Mutating an antibody Fv against KhpA

A phenylalanine on a β-strand was the only aromatic residue of the site on KhpA, an RNA-binding protein from candidate-phyla bacteria. Around it lay arginines, lysines and a few glutamates.

Target sequence: MEDLLKYILEQIASSPEKIKVERSDEEAATVFTINAKDEDKGKIIGKGGKNIKAIRDIVSIIARKENKRVFLKVE

Starting Fv: VH: EVKLVESEGGLVQPGSSMKFSCTASGFTFSKSLMAWVRQVPGKGLEWVANILDKSYDTDYLDSLKSRFIISRDNAKNILYLQMSSLKSEDTATYYCARDSLAGLFDYWGQGTTLTVSS VL: DIVMTQSQKFMSTSVGDRVSVTCKASQNINLFLAWYQQKPGQSPKALIYSASKRNSGVPDRFTGSGSGTDFTLTINNVQSEDLAYFCQQSAGPPLTFGGGTKLEIK

In silico complex, binder last:
């Protein structure tokens, strides 16, 4: 999950070397905290959150095999 | 004390729009995963939508995502549900709920009833 | 979507009895199951998470068990109130609930 997420984010970002992904495993969910340059945050989120929802949906396919919900935070 | 209070419900005609609000207190609302869950009278519960602490990370029941919009105002501690193109099947009691990330809705509002009928 | 089935919609019982409410998932959900209690005219109240862990303040007369696809809420010393019980899976979106089991108490 984490490697797939980071790969996708790096393809979107203008400064892929600044992409950091932190994983937190909650009781019944996995939360990924994404750090990026401010200019890349808009690209990652997309208009109306369209991009980040699509990214979450892709990552969630892997999480369903692990029976876990996925949440993405951009900080 | 955790408290969630939904706005007043109503009776509307099919095709109408309606917006519910939920005022939160007693916890750090801006850092909490929030959800709407609805219940048709005499039936089970149905998850409608959730929203993470940021307003852009939303998720919906697939059948509703073209008509329903979940949003939040973290400065006012208010959760919203905007509903459009309402159908008779949307008749239900709507609950504001906090999602604990332990797979549990640990706090619920008292619920607000929407009736969609001709 | 993961379908949650509570095959017993109504169960007759008496105050003081032990009763078991069952819930079956259409696929493996490991331990990601919650139970709720609902009184008439009230919102649901959280009872159990992770199949067997009691939520804060829930009496130990409520016991959750099971894993995978078959889950049970055991209620000891049934009280004299009209109550409904719902299961809910959290293994994957959409989150889904069972249809509920209402205890009919004399």
């Amino acid at each position: 999950m984490e490697d797939l997420l980071k790969y996708i984010l790096e393809q979107i970002a203008s400064s892929p070397e600044k992409i950091k992904v932190e994983r937190s495993d909650e009781e019944a969910a996995t939360v990924f905290t994404i750090n990026a340059k401010d200019e890349d945050k808009g690209k990652i989120i997309g208009k109306g959150g369209k991009n980040i929802k699509a990214i979450r949906d892709i990552v969630s396919i892997i999480a369903r095999k692990e029976n876990k919900r996925v949440f993405l935070k951009v900080e | 004390e955790v408290k969630l209070v939904e706005s007043e419900g109503g009776l509307v005609q099919p095709g109408s729009s309606m917006k519910f609000s939920c005022t939160a207190s007693g916890f750090t609302f801006s850092k909490s995963l929030m959800a709407w869950v609805r219940q048709v009278p005499g039936k089970g519960l149905e998850w409608v939508a959730n929203i993470l602490d940021k307003s852009y990370d939303t998720d919906y029941l697939d059948s509703l995502k073209s008509r329903f919009i979940i949003s939040r105002d973290n400065a006012k501690n208010i959760l919203y549900l905007q509903m459009s193109s309402l159908k008779s099947e949307d008749t239900a009691t709507y609950y504001c709920a906090r999602d604990s990330l332990a797979g549990l809705f640990d706090y619920w509002g008292q619920g607000t009833t929407l009736t969609v009928s001709s | 979507d993961i379908v949650m089935t509570q095959s017993q919609k109504f169960m007759s019982t008496s105050v003081g009895d032990r009763v078991s409410v069952t819930c079956k998932a259409s696929q493996n959900i490991n331990l990601f199951l919650a139970w709720y209690q609902q009184k008439p005219g009230q919102s649901p109240k959280a009872l159990i998470y992770s199949a067997s862990k009691r939520n804060s303040g829930v009496p130990d007369r409520f016991t959750g068990s099971g894993s995978g696809t078959d889950f049970t809420l055991t209620i000891n010393n049934v009280q004299s109130e009209d109550l409904a019980y719902f299961c809910q899976q959290s293994a994957g979106p959409p989150l889904t609930f069972g249809g509920g089991t209402k205890l009919e108490i004399k």

Nothing was measured in the lab; all structures and outcomes were computed. Binder residues are marked HC (heavy chain) or LC (light chain) and numbered sequentially along each chain, while unmarked residues belong to KhpA. Each mutant was made from and compared with the parent, the best design up to that point.

When HC N50E was applied, predicted binding stayed about the same. HC Asn50 had hydrogen-bonded to Arg69, and the glutamate formed a salt bridge instead. Arg69 was already paired with HC Asp99, so another acid may have had little to add. The mutation was not kept.

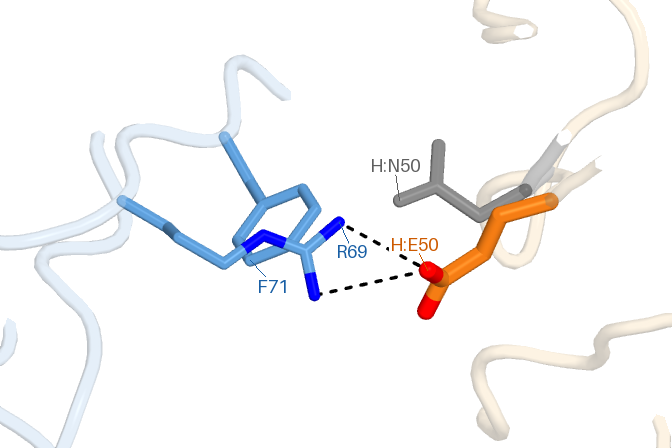
HC N50E near Arg69 and Phe71, with the old side chain gray, the new one orange and target residues blue. Here and below, any dashes link polar atoms that lie close in one sampled model; the text follows the consensus of the predictions, so the two can differ.

The LC F32H change left predicted affinity essentially unaltered and was set aside. Histidine lay against Ala28 and Asn67 as phenylalanine had, and its added hydrogen bond to the Asn67 backbone brought no evident benefit.

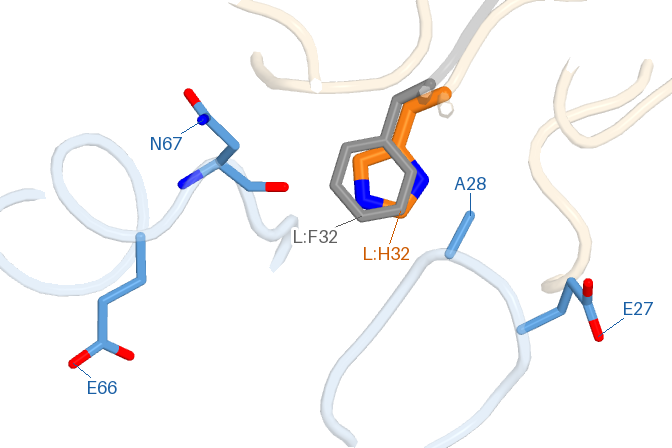
LC F32H with Glu27, Ala28, Glu66 and Asn67.

HC T58I produced tighter predicted binding and became the parent. Threonine had hydrogen-bonded to Lys53 and, through its backbone, to Arg56; isoleucine made only a backbone bond to Lys53. Elsewhere, LC Asn28 and LC Asn30 gained hydrogen bonds to Arg64, and the HC Leu101 backbone switched from Ala28 to Arg69, while HC Asn50 lost its bond to Arg69 and HC Ala102 left Glu27. This wider rearrangement may have mattered more than the side chain itself.

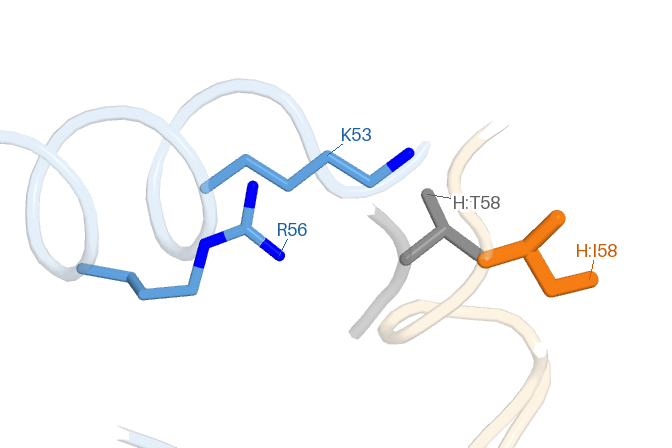
HC T58I beside Lys53 and Arg56.

In the mutant combining HC D53E and HC I58V, modelled binding was diminished. The glutamate added a salt bridge to Lys73, but the valine lost the backbone bond to Lys53. The Fv shifted, giving up the Arg64 hydrogen bonds and returning the HC Leu101 backbone from Arg69 to Ala28. Neither mutation could be blamed alone, and both were dropped.

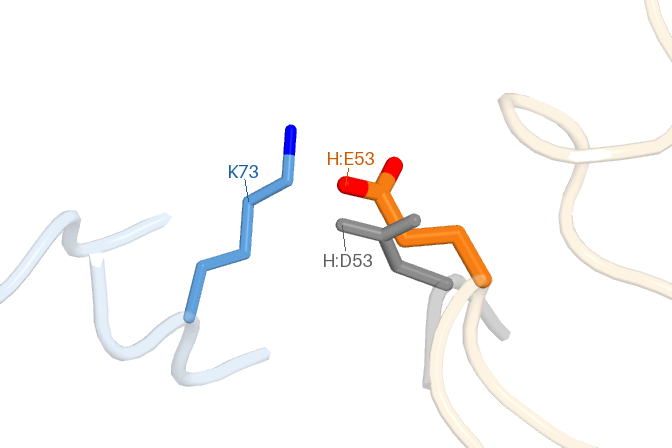
HC D53E beside Lys73.

When HC G103N and LC F32V were applied together, predicted binding weakened sharply. LC Phe32 had rested against Arg64, Asn67, Lys68 and Arg69, whereas valine only grazed Asn67, and HC Asn103 hardly reached Ala28. The Arg64 hydrogen bonds and the HC Leu101 bond to Arg69 also disappeared. Losing the ring was a plausible cause, though replacing the glycine could have contributed. The parent stood.

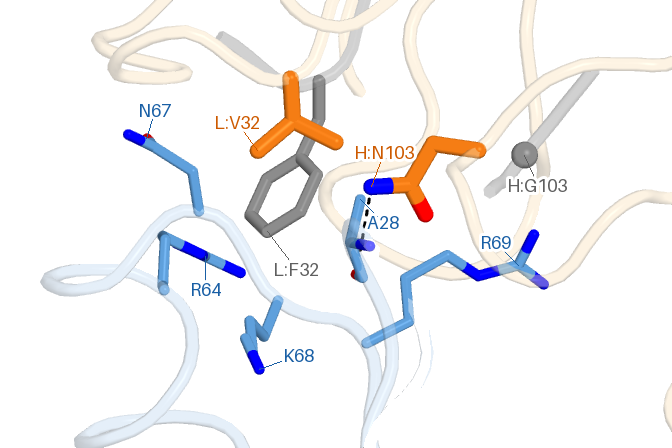
LC F32V and HC G103N with Ala28, Arg64, Asn67, Lys68 and Arg69.

The LC S90Y change greatly decreased predicted affinity and was rejected. Serine had sat against Arg69; with tyrosine, the Fv could not be placed reliably on KhpA. There may have been no room for the ring.

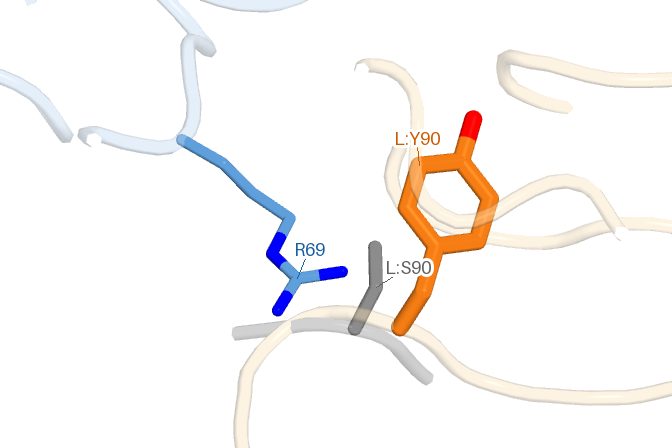
LC S90Y next to Arg69.

HC L33W produced far looser predicted binding and was discarded. Leucine had packed against Phe71, the site's aromatic residue, and the mutant had no dependable binding geometry. Tryptophan was presumably too bulky for that hydrophobic contact.

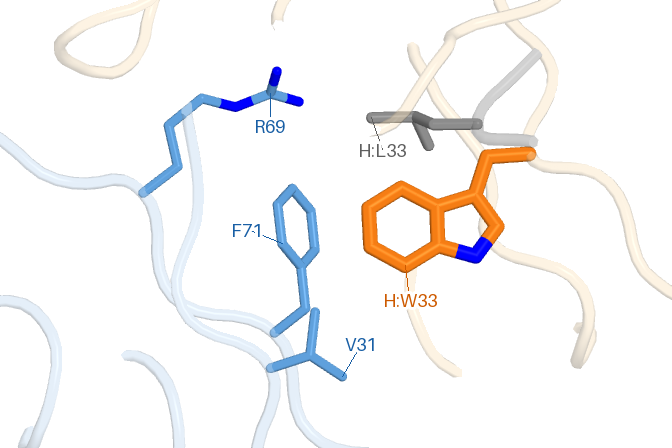
HC L33W with Val31, Arg69 and Phe71.

In mutant LC A91D, computed binding was enhanced, and the mutation was carried forward. Alanine had scarcely reached Arg64, but aspartate packed against it and formed a salt bridge, while LC Asn30 gained a hydrogen bond to its backbone. The gain probably came from giving this helix arginine a partner of opposite charge.

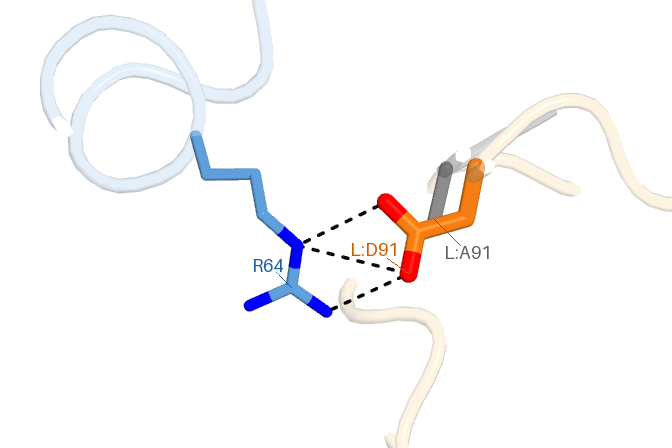
LC A91D beside Arg64.

When HC D59W was applied, the predicted interaction weakened, so the aspartate stayed. Tryptophan lay against Lys53 and Arg56, but that packing apparently did not make up for the lost salt bridge to Arg56.

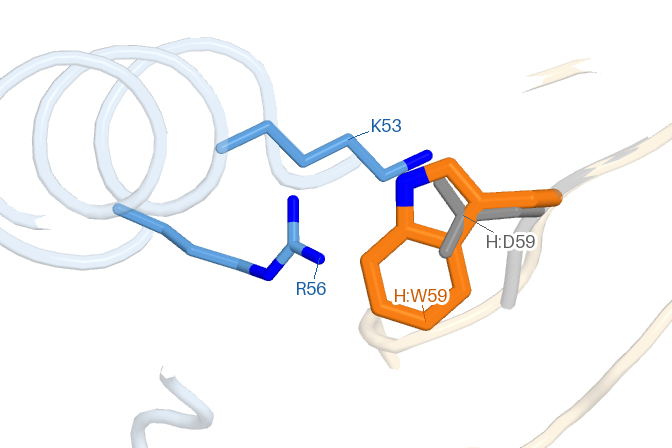
HC D59W with Lys53 and Arg56.

The HC D57N change increased predicted affinity and joined the parent. The aspartate, paired with Arg56 in the starting design, by now only brushed Leu72. Asparagine hydrogen-bonded to the Leu72 backbone. Its amide can donate a hydrogen bond as a carboxylate cannot, which likely suited this strand.

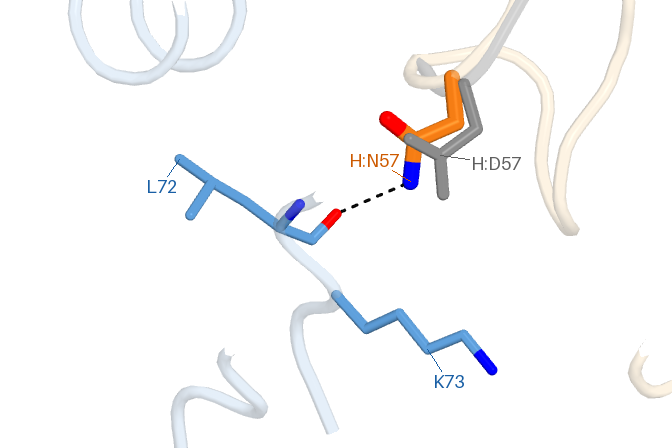
HC D57N near Leu72 and Lys73.

HC L101V produced looser modelled binding and was not kept. Valine retained the Phe71 contact and the backbone bond to Arg69 but touched Ala29 instead of Glu26, and LC Asn30 lost a hydrogen bond to Arg64. The shorter, β-branched side chain seemed to fit this surface less well.

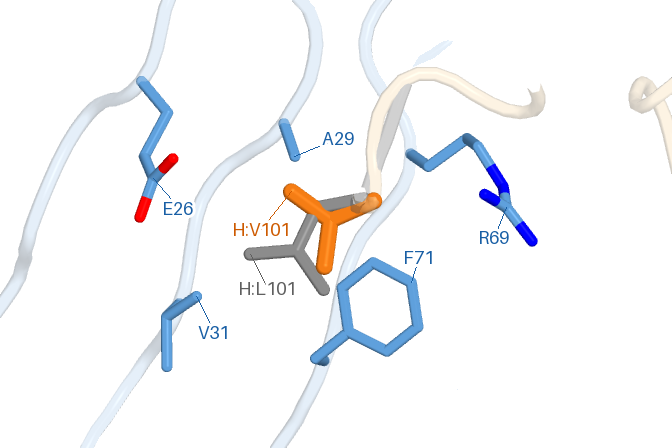
HC L101V among Glu26, Ala29, Val31, Arg69 and Phe71.

In the mutant carrying HC I58T and HC L101R, predicted binding was enhanced, and both mutations were kept. The restored threonine held the same backbone bond to Lys53 as isoleucine. Arginine preserved leucine's contacts with Phe71 and Arg69 and turned the Glu26 contact into a salt bridge, although HC Tyr56 stopped packing against Val74. The new charge pair was the likeliest explanation, but the mutations were not separated here.

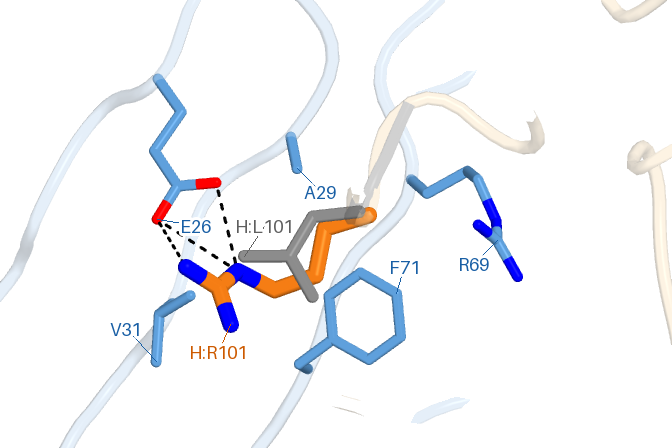
HC L101R among Glu26, Ala29, Val31, Arg69 and Phe71.

When HC Y56V was applied, computed binding weakened greatly, and the tyrosine stayed. It had packed against Ile45 and Ile52 and hydrogen-bonded to the Val74 backbone, whereas valine made no lasting contact. HC Asn57, HC Thr58 and LC Asn30 also lost hydrogen bonds, suggesting that the tyrosine anchored its loop and steadied the wider interface.

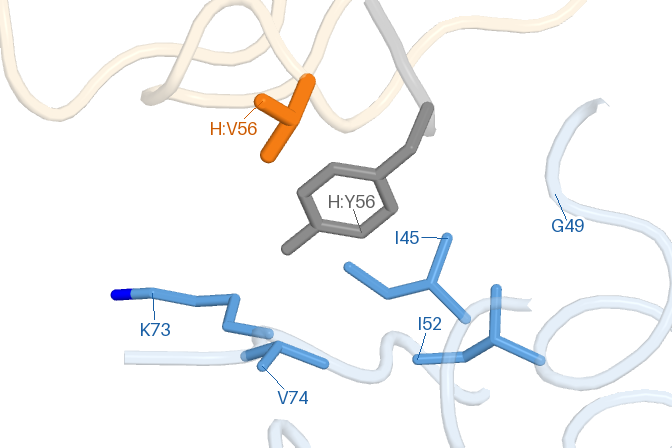
HC Y56V with Ile45, Gly49, Ile52, Lys73 and Val74.

The HC D53E change, made alone, decreased predicted affinity and was dropped. Glutamate added a salt bridge to Lys73, which aspartate had only packed against, but it also came close to Glu75. HC Leu52 lost its Lys73 contact, and LC Asn30 a bond to Arg64. Charge repulsion and these losses may have outweighed the bridge.

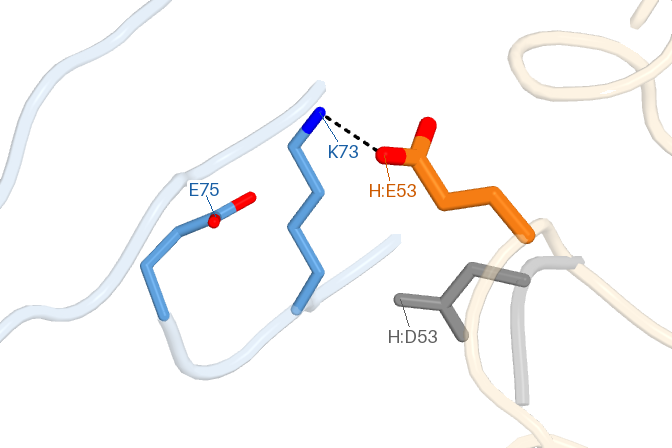
HC D53E with Lys73 and Glu75.

HC Y56W with HC D59W produced much looser predicted binding, and neither was kept. HC Trp56 touched Ile45 but lost Ile52 and the Val74 bond, while HC Trp59 again traded the Arg56 salt bridge for packing. HC Arg101 also came near the like-charged Lys73. HC D59W alone had cost less in an earlier parent, which suggested that replacing the tyrosine added to the damage.

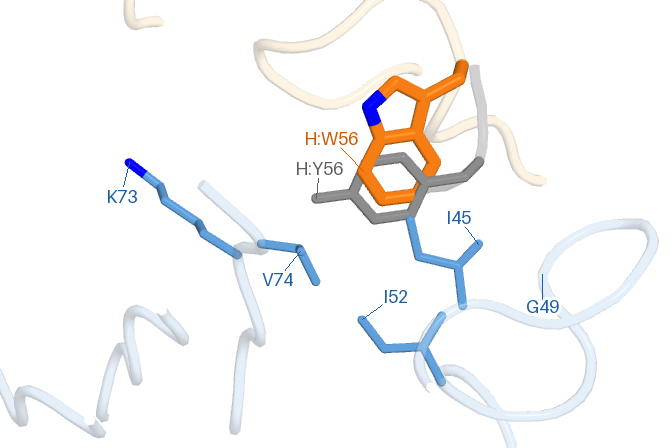
HC Y56W with Ile45, Gly49, Ile52, Lys73 and Val74.

In the mutant pairing HC R101L with LC N30Y, modelled binding was roughly preserved, and the parent was retained. Leucine gave up the Glu26 salt bridge but still met Phe71 and Arg69. Tyrosine packed against Arg64 in place of the asparagine's hydrogen bonds, and LC Asn28 lost its bond there too. The contacts did not readily explain the even result, unless the new packing offset the losses.

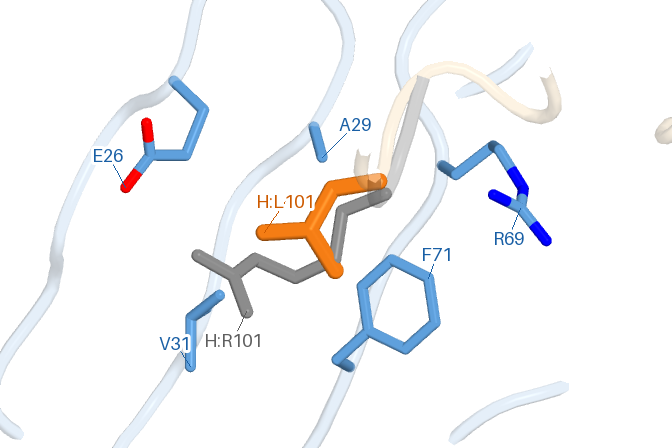
HC R101L among Glu26, Ala29, Val31, Arg69 and Phe71.

The best design overall carried HC D57N, HC L101R and LC A91D, with HC Thr58 restored. It was predicted to bind far better than the starting Fv, through a confidently modelled interface.

Final Fv: VH: EVKLVESEGGLVQPGSSMKFSCTASGFTFSKSLMAWVRQVPGKGLEWVANILDKSYNTDYLDSLKSRFIISRDNAKNILYLQMSSLKSEDTATYYCARDSRAGLFDYWGQGTTLTVSS VL: DIVMTQSQKFMSTSVGDRVSVTCKASQNINLFLAWYQQKPGQSPKALIYSASKRNSGVPDRFTGSGSGTDFTLTINNVQSEDLAYFCQQSDGPPLTFGGGTKLEIK

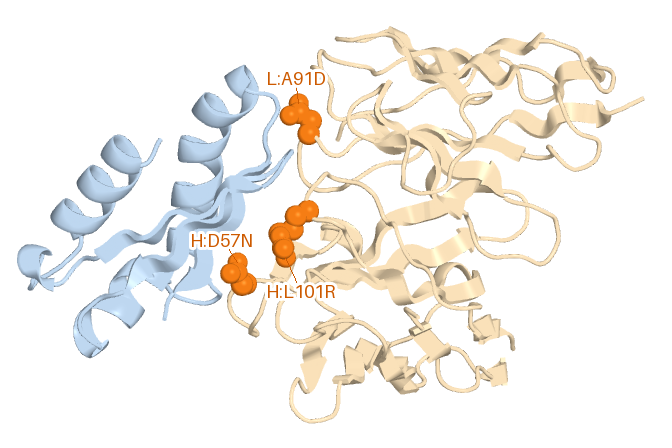
The final complex, with KhpA pale blue, the Fv pale orange and side chains that differ from the start as orange spheres.

Overall, the predictions favored close-fitting hydrophobic contacts: tyrosine at HC 56 against Ile45 and Ile52, leucine at HC 33 on Phe71, and probably a ring at LC 32 by Asn67. HC 101 needed enough length to span Phe71 and Glu26; arginine did so in the best design, though its advantage over leucine was never isolated. Around these, the predictions favored aspartates at HC 59 and LC 91 for Arg56 and Arg64, and a neutral amide at HC 57 for the Leu72 backbone. Salt bridges from HC Asp99 to Arg69 and LC Lys53 to Glu27 were present at both start and finish but went untested.

The predictions disfavored large rings at HC 33, HC 59 and LC 90, valine at HC 56 or HC 101, and a longer acid at HC 53 near Glu75. An added salt bridge was not enough in itself where the target charge already had a partner or other contacts were lost in exchange.